The binder covers a mostly helical surface of non-canonical purine NTP pyrophosphatase, where a stretch near the start of the chain lies beside the final helix and neighbouring loops. The surface mixes charged, polar and hydrophobic side chains, and the design facing it is an 84-residue minibinder.

Target sequence: MKILYGTGNIAKINSMKNMLRNLEIEIISLNDVNLKVEKIYENGNSPLENAKIKAFAYYKVWGKPVFSCDSALYIDRMDFYHQPGVHVRRINGGELNDEEMIKYYTELASKAGGEVKAKYKNAICLILDEKKVFEYDGNDIAEEFIITSEPHKKRKRGFPLDSISKDIKTGKYYMDLSYYTESQKNMINGFRDFFIRSLVL

Starting binder sequence: GRMAVYLNFDDHLRLLEFVRKQIHKYFREGIITRREKRKLLHYVREIRKATLRAKRAGEKEINADDIGKFFQKLAKLFREIRER

A model of the two together, with the target as the first chain:
């Protein structure tokens, strides 16, 4: 089955292709189908609201199976009103580039003593047609990790925080791993389960 | 290469049971034929056998690539049914 991943982030598309391999799902990109979509205003208060906003916007233009995802970032020991939430890149009304993201979040980790636990709460909305819309934001698609104040020298386009992320279990930088962390394995299983359950209903 | 995808045995077996129940439901509702039901259940059984074999061999989890071909056949048949 061909399903559009409604995102402009090629790294996210490649990551999802690997996570969902062997499920008879061909993930296609906006570039694969030369699809032009107007700027989407993600004015939701949760990653699920934003995932739905994006998926329906892409579906309106595409008219065929599409999904979108969204993430909210929560940092341990930070008060509720200062949490990034759905505004991971949008600090003080501006959008941060990758290096500004690294600088901002390493400064947060520095203030917390050099390392701080963090969590992505992820959400997904899959639209097969007007009558088959599937939404999910369960804990089995969340990801937990450590944010460090000392960046790795390597960068990953489309995933700027990977350069400052560490595996909780081993303390290793994400950029040094050739395997998924335990939290990432659980998240991958959750996404795979979502697609399998949605496509057999 | 790409990082290997690993599946938790208990979660995977629970998912297979969900799929098995949906196949029986579709047959009761007249959505699929008896022949299609048998074919779908065959693929579910082969995936389950491979999963249990790995568990008995002492593996902590199952590599998605080791069961991928039966999953692909299962998914392809479900897609064909859905698109008619």
């Amino acid at each position: 089955m061909k399903i559009l991943y409604g995102t402009g982030n090629i790294a996210k598309i490649n990551s999802m292709k690997n996570m969902l391999r062997n499920l008879e799902i061909e993930i296609i990109s906006l570039n694969d189908v030369n699809l032009k979509v107007e700027k989407i205003y993600e004015n939701g208060n949760s990653p699920l609201e934003n995932a739905k906003i994006k998926a329906f916007a892409y579906y309106k233009v595409w008219g065929k199976p599409v999904f979108s995802c969204d993430s909210a970032l929560y940092i341990d020991r930070m008060d509720f009103y200062h949490q990034p939430g759905v505004h991971v890149r949008r600090i003080n009304g501006g959008e941060l580039n990758d290096e500004e993201m690294i600088k901002y979040y390493t400064e947060l980790a520095s203030k917390a003593g050099g390392e701080v636990k963090a969590k992505y709460k992820n959400a997904i909305c899959l639209i097969l047609d007007e009558k088959k819309v599937f939404e999910y934001d369960g804990n089995d698609i969340a990801e937990e990790f450590i944010i460090t104040s000392e960046p790795h020298k390597k960068r990953k386009r489309g995933f700027p925080l990977d350069s400052i992320s560490k595996d909780i279990k081993t303390g290793k930088y994400y950029m040094d791993l050739s395997y998924y962390t335990e939290s990432q394995k659980n998240m991958i299983n959750g996404f795979r389960d979502f697609f399998i359950r949605s496509l057999v209903l | 290469g790409r990082m290997a995808v690993y599946l938790n045995f208990d979660d995977h077996l629970r998912l297979l049971e969900f799929v098995r129940k949906q196949i029986h439901k579709y047959f009761r509702e007249g959505i699929i034929t008896r022949r299609e039901k048998r074919k779908l259940l065959h693929y579910v059984r082969e995936i389950r056998k491979a999963t249990l074999r790995a568990k008995r061999a002492g593996e902590k989890e199952i590599n998605a690539d080791d069961i991928g071909k039966f999953f692909q056949k299962l998914a392809k048949l479900f897609r064909e049914i859905r698109e008619r």

All structures and effects here come from computational prediction of the interface, and none is confirmed by experiment. Each candidate makes one or more replacements in the parent, meaning the best design so far, and is compared with it.

## Candidate 1: position 18

What does F to V at position 18, in the binder's first helix, do to the starting design?

Predicted affinity is lower, and the parent stays. The F18 ring lies against target R197 and L201. The candidate cannot be placed reliably, so its contacts are unknown, but valine is probably too short to cover the same surface.

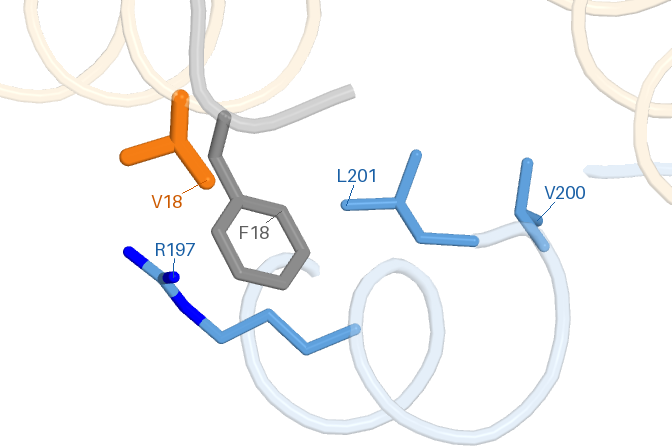
F to V at position 18 near target R197, V200 and L201, with the old side chain gray, the new one orange and target residues blue, as in all close-ups. Dashes in these pictures mark polar contacts in a single prediction; the text goes by what most predictions agree on, which may be fewer bonds.

## Candidate 2: positions 2 and 65

How does the binder fare with R to S at position 2 and D to E at position 65?

The predicted effect is strongly negative. In the parent, loop residue R2 hydrogen-bonds to target N18 and sits near the like-charged R21. D65, in the third helix, forms a salt bridge with target R21 and a hydrogen bond with N22. Serine shortens one side chain and glutamate lengthens the other, but the resulting arrangement is uncertain and neither can be blamed alone.

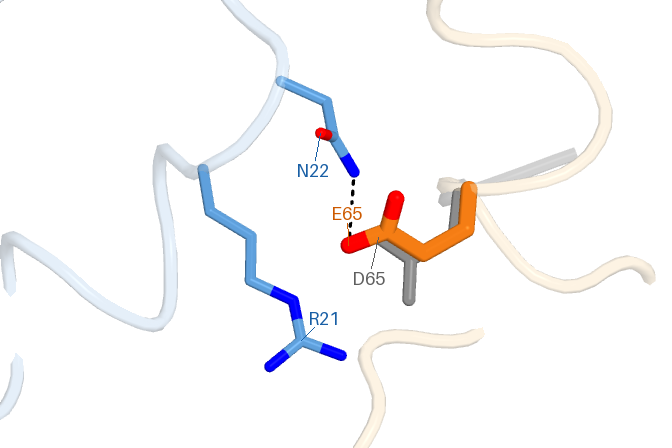
D to E at position 65, beside target R21 and N22.

## Candidate 3: position 75

What follows from A to S at position 75, in the third helix?

The candidate has lower predicted affinity. Binder A75 rests against target E24, next to the hydrophobic L23. No dependable structure shows where serine goes, though its hydroxyl may be a poor match for a spot that prefers nonpolar contact.

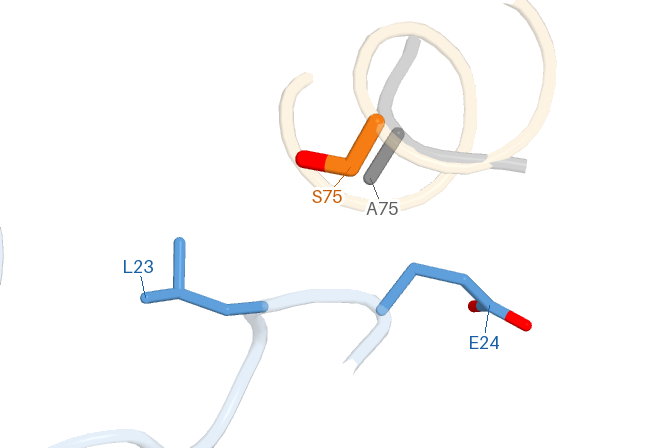
A to S at position 75, with target L23 and E24.

## Candidate 4: positions 4 and 61

What is the effect of pairing A to R at position 4 with E to Y at position 61?

The predicted effect is negative. Binder A4 only grazes target R21 and Y180, while E61, on the second strand, forms a salt bridge with target K185. Tyrosine gives up that charge pairing, and arginine may be repelled by target R21. Either could matter, and the modelled complex is too uncertain to distinguish them.

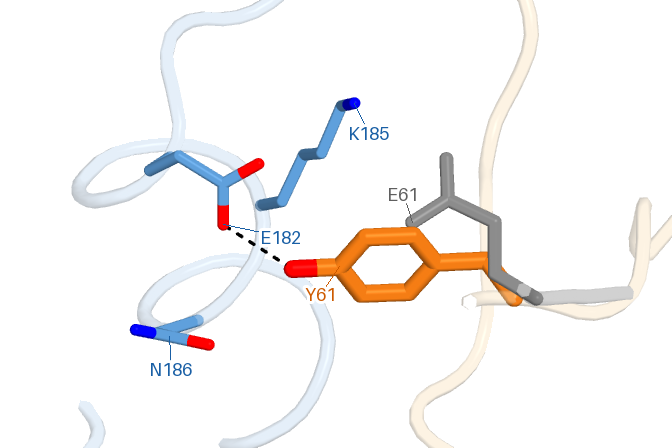
E to Y at position 61, near target E182, K185 and N186.

## Candidate 5: positions 5 and 15

Where do V to T at position 5 and L to V at position 15 leave the design?

Predicted affinity is much lower, with no clear placement on the target. The parent's V5 touches target R21 from a loop, and its L15 nestles against D193, I196 and R197 on the target's final helix. Both replacements reduce hydrophobic surface, a plausible cause, although their shares are unknown.

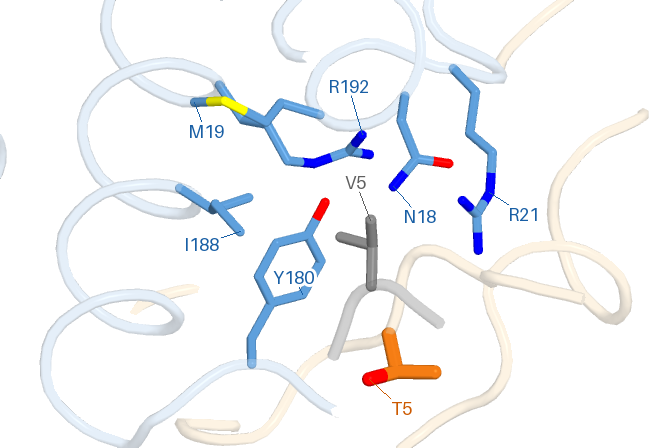
V to T at position 5, laid onto the parent's pose, with target residues including R21, I188 and R192.

## Candidate 6: position 65

How does the binder respond to D to P at position 65?

The predicted effect is large and negative. Proline cannot reproduce the aspartate's salt bridge to target R21 or its hydrogen bond to N22, and it also constrains the backbone. Losing those polar links is a likely explanation, though no trustworthy structure confirms it.

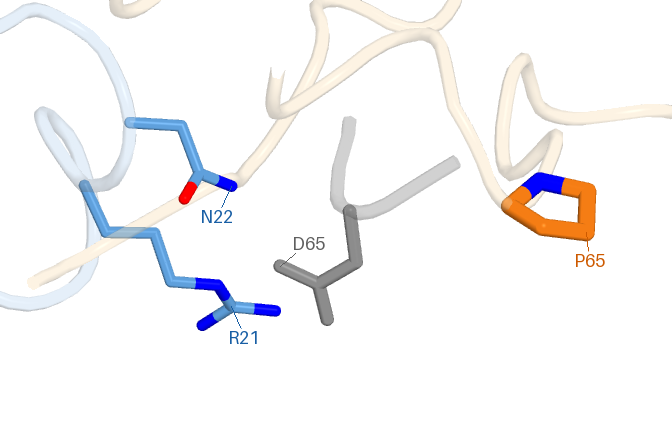
D to P at position 65, overlaid on the parent's pose beside target R21 and N22.

## Candidate 7: position 15

Does L to I at position 15 make a difference?

Yes, predicted affinity is lower. Leucine fits against target D193, I196 and R197, whereas the isoleucine candidate has no well-defined fit. The two side chains have equal size but branch at different points. Shape therefore seems to matter here, consistent with the loss in candidate 5, whose valine also branches next to the backbone.

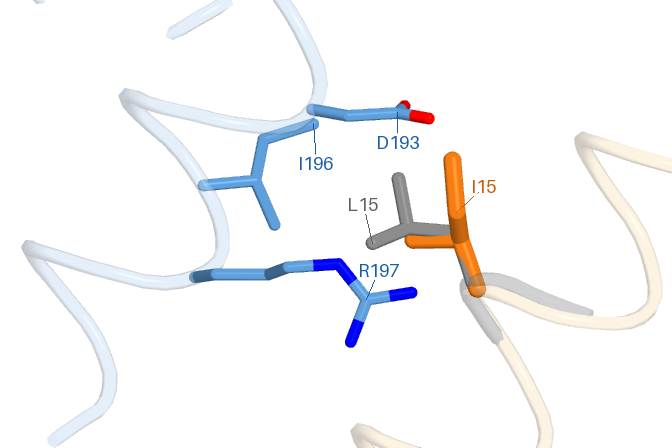
L to I at position 15, superimposed on the parent's pose with target D193, I196 and R197.

## Candidate 8: positions 5 and 61

What happens with V to E at position 5 plus E to Q at position 61?

The pair has a strongly negative predicted effect and leaves the binding geometry unresolved. A charge replaces the valine that leans on target R21, while neutral glutamine cannot keep the salt bridge to target K185. Either may contribute. Any attraction between the new glutamate and target R21 appears insufficient to compensate.

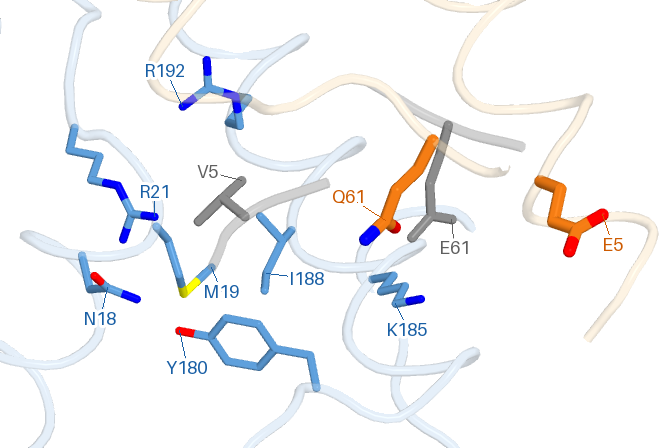
V to E at position 5 and E to Q at position 61, laid onto the parent's pose near target R21, K185 and R192.

## Candidate 9: position 82

What comes of R to W at position 82, near the end of the third helix?

Predicted affinity is lower than the parent's. Binder R82 lies along target L199 and hydrogen-bonds to its backbone. Tryptophan's contacts cannot be assigned, but its rigid ring probably cannot reach that backbone as the flexible arginine does.

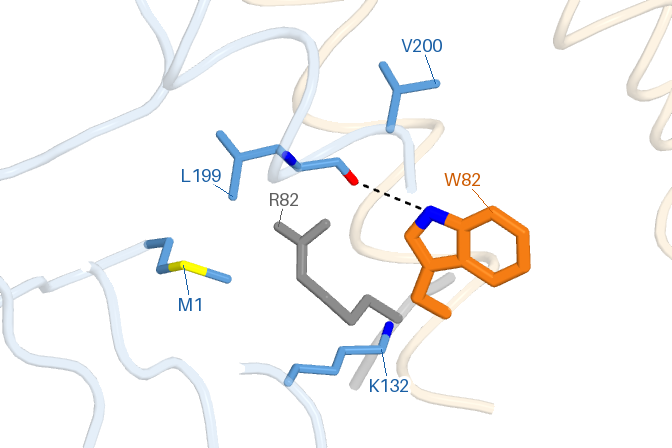
R to W at position 82, among target M1, K132, L199 and V200.

## Candidate 10: position 7

How does L to A at position 7, on the first strand, compare with the parent?

Its predicted affinity is far lower, and no reliable complex emerges. Binder L7 presses against target R192. Arginine has a hydrocarbon stem that can support nonpolar contact, and alanine's lone methyl group presumably falls short of it.

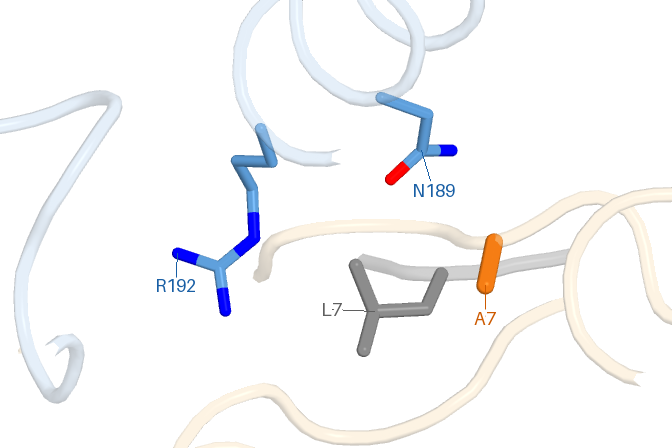
L to A at position 7, facing target N189 and R192.

## Candidate 11: position 5

What does V to Y at position 5 do on its own?

The predicted effect is strongly negative. Valine sits against target R21, while the tyrosine candidate finds no convincing position. A large ring may crowd this part of the interface. With no accompanying replacement, the result shows that position 5 itself is sensitive.

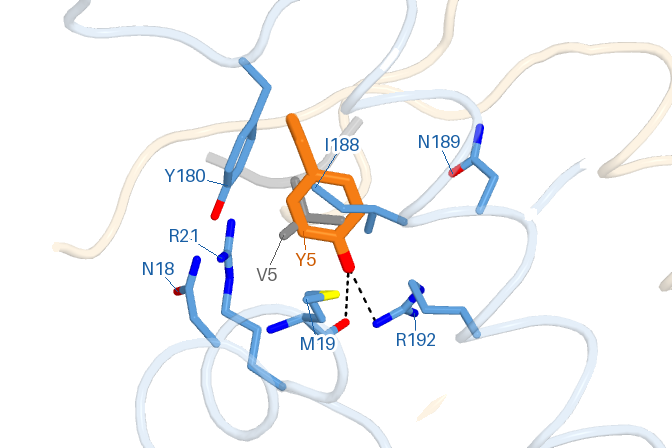
V to Y at position 5, with target residues including M19, R21, Y180 and R192.

## Candidate 12: position 68

What is the result of G to D at position 68, in the third helix?

Predicted affinity is much lower, so the starting design remains the parent. Binder G68 only brushes target N22, and the new contacts are undetermined, so contacts alone do not explain the loss. Perhaps glycine permits a close approach that leaves no room for a charged side chain.

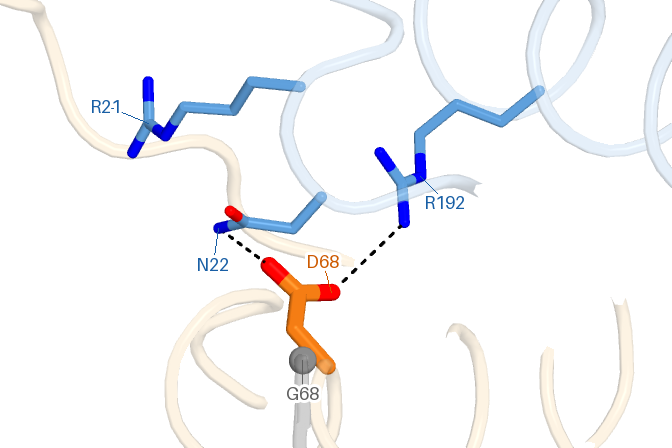
G to D at position 68, near target R21, N22 and R192.

## Candidate 13: position 11

How does the design fare with D to R at position 11, in the first helix?

Predicted affinity is much higher, and this candidate becomes the parent. D11 has no consistent target contact, whereas R11 forms salt bridges with target D140 and D193 and lies against both, as well as N189. A long, positive side chain apparently suits this acidic patch better than a short, negative one. Elsewhere, binder V5 gains contact with target R192, and binder Q72 loses its hydrogen bond to target N22.

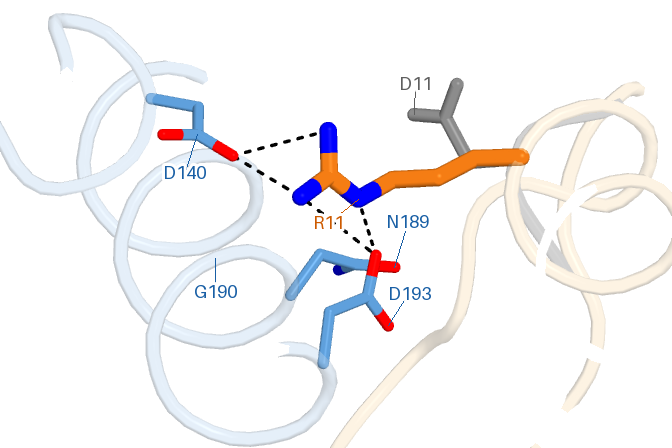
D to R at position 11, with target D140, N189, G190 and D193.

## Candidate 14: position 75

What does A to L at position 75 do to this parent?

The predicted effect is positive, and L75 is carried forward with R11. Where alanine meets target E24, leucine meets L23, and binder K76 picks up contact with target E24, as in the starting design. The leucine pairing suggests a preference for hydrophobic bulk, which also fits the loss with serine.

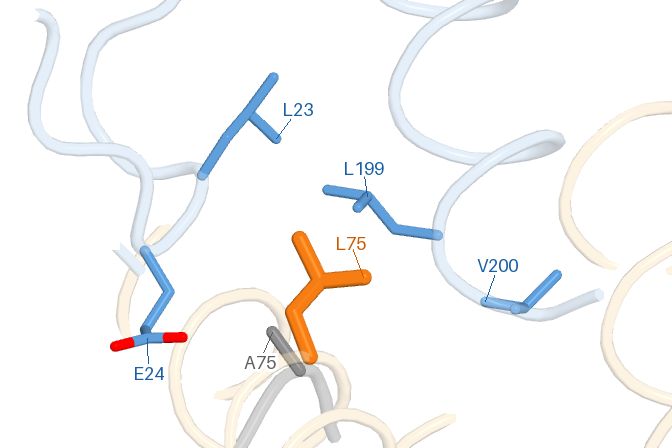
A to L at position 75, near target L23, E24, L199 and V200.

## Candidate 15: position 11

What follows from R to L at position 11?

Predicted affinity is lower, so R11 stays. Leucine makes no lasting contact with the target, and the salt bridges to target D140 and D193 disappear. Binder R2 gains contact with target R21 without making up the difference. Hydrophobic bulk seems no substitute for charge and reach here.

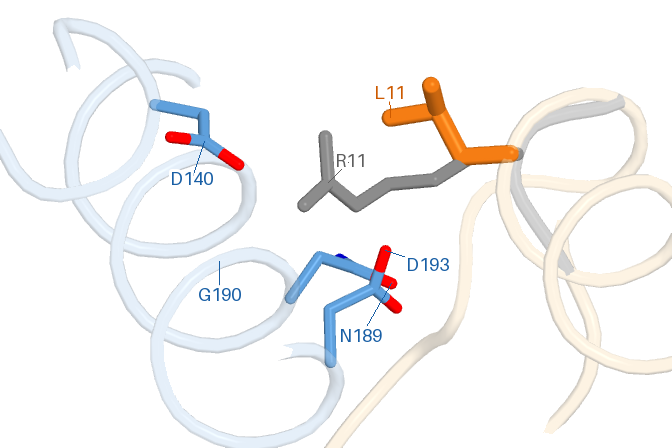
R to L at position 11, beside target D140, N189 and D193.

## Candidate 16: positions 11 and 22

How do R to A at position 11 and Q to Y at position 22 work out together?

Their predicted effect is negative, and neither is kept. Alanine loses the arginine's links to target D140, N189 and D193. In the first helix, Y22 touches target L201 as glutamine does, while binder Y26 stops resting on that residue. The missing salt bridges are a likely cause, given candidate 15, but the tyrosine's own effect is not isolated.

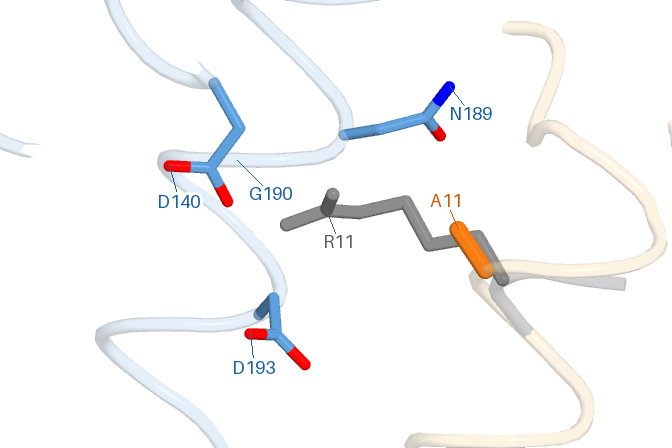
R to A at position 11, facing target D140, N189 and D193.

## Candidate 17: positions 5 and 18

What happens when V to L at position 5 accompanies F to N at position 18?

Predicted affinity is far lower, and the complex is poorly defined. The parent's V5 contacts target R192, and its F18 covers target R197, V200 and L201. Leucine may crowd the first site, and the small, polar asparagine may leave the second uncovered. The two effects cannot be separated.

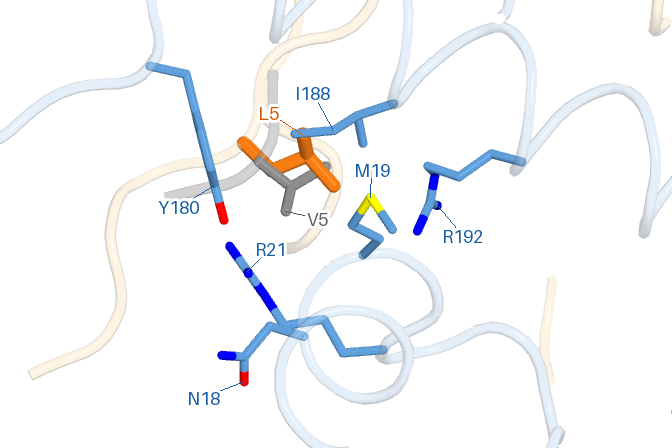
V to L at position 5, with target residues including R21, Y180, I188 and R192.

## Candidate 18: positions 2 and 26

What is the effect of R to P at position 2 with Y to K at position 26?

The predicted effect is positive, and both are kept. P2 only skims target N18 and R21, giving up a hydrogen bond to N18 but removing a positive charge near R21. K26, in the first helix, still touches target L201 but lacks tyrosine's contact with V200 and its hydrogen bonds to the backbone of both.

Binder Q72 gains contact with target L23, and binder R82 with target K132. R11 no longer lies against target D140, though their salt bridge persists. Relief of repulsion may help, but the contacts do not clearly explain the gain, and neither replacement earns credit alone.

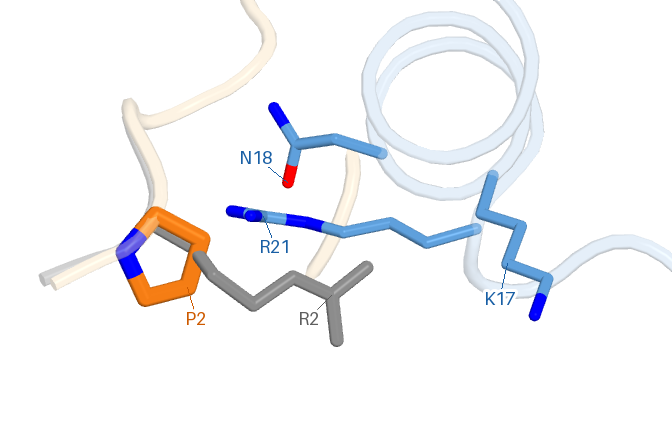
R to P at position 2, near target K17, N18 and R21.

## What the target wants from a binder

Candidate 18 is the best design overall, with much higher predicted affinity than the start. It carries R to P at position 2, D to R at position 11, Y to K at position 26 and A to L at position 75.

Final binder sequence: GPMAVYLNFDRHLRLLEFVRKQIHKKFREGIITRREKRKLLHYVREIRKATLRAKRAGEKEINADDIGKFFQKLLKLFREIRER

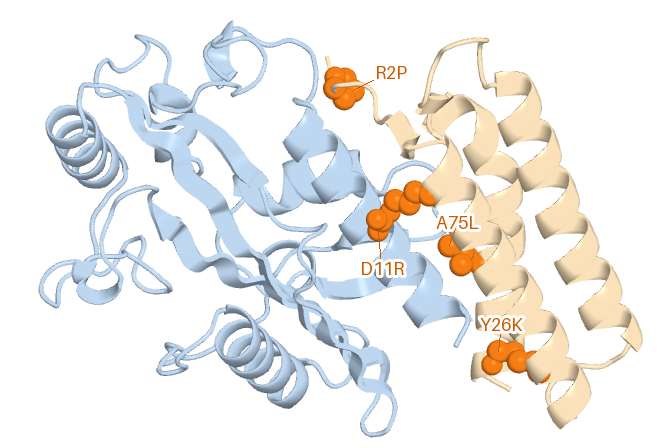
The whole final complex, with the target pale blue, the binder pale orange and side chains that differ from the start as orange spheres.

The predictions favor a hydrophobic centre with well-matched shapes. Binder L15 and F18 cover the target's final helix and tail, L7 meets target R192, and L75 meets target L23. Binder F71 and F78 extend this surface over target L23, I196 and V200, while M3, Y6 and N8 supply backbone hydrogen bonds, although none of these is varied.

Around that centre, the predictions favor complementary charges: above all arginine at position 11 for target D140 and D193, along with aspartate at 65 for target R21. Glutamate at 61 pairs with target K185, but is only tested alongside other replacements. Arginine at 82 suits the backbone of target L199, and P2 and K26 are supported only as a pair.

The predictions favor keeping a compact valine at binder position 5 and glycine at 68. They argue against shrinking the side chains at 7 or 18, changing the branching at 15, putting a small polar residue at 75, or giving up the polar links at 11, 65 and 82.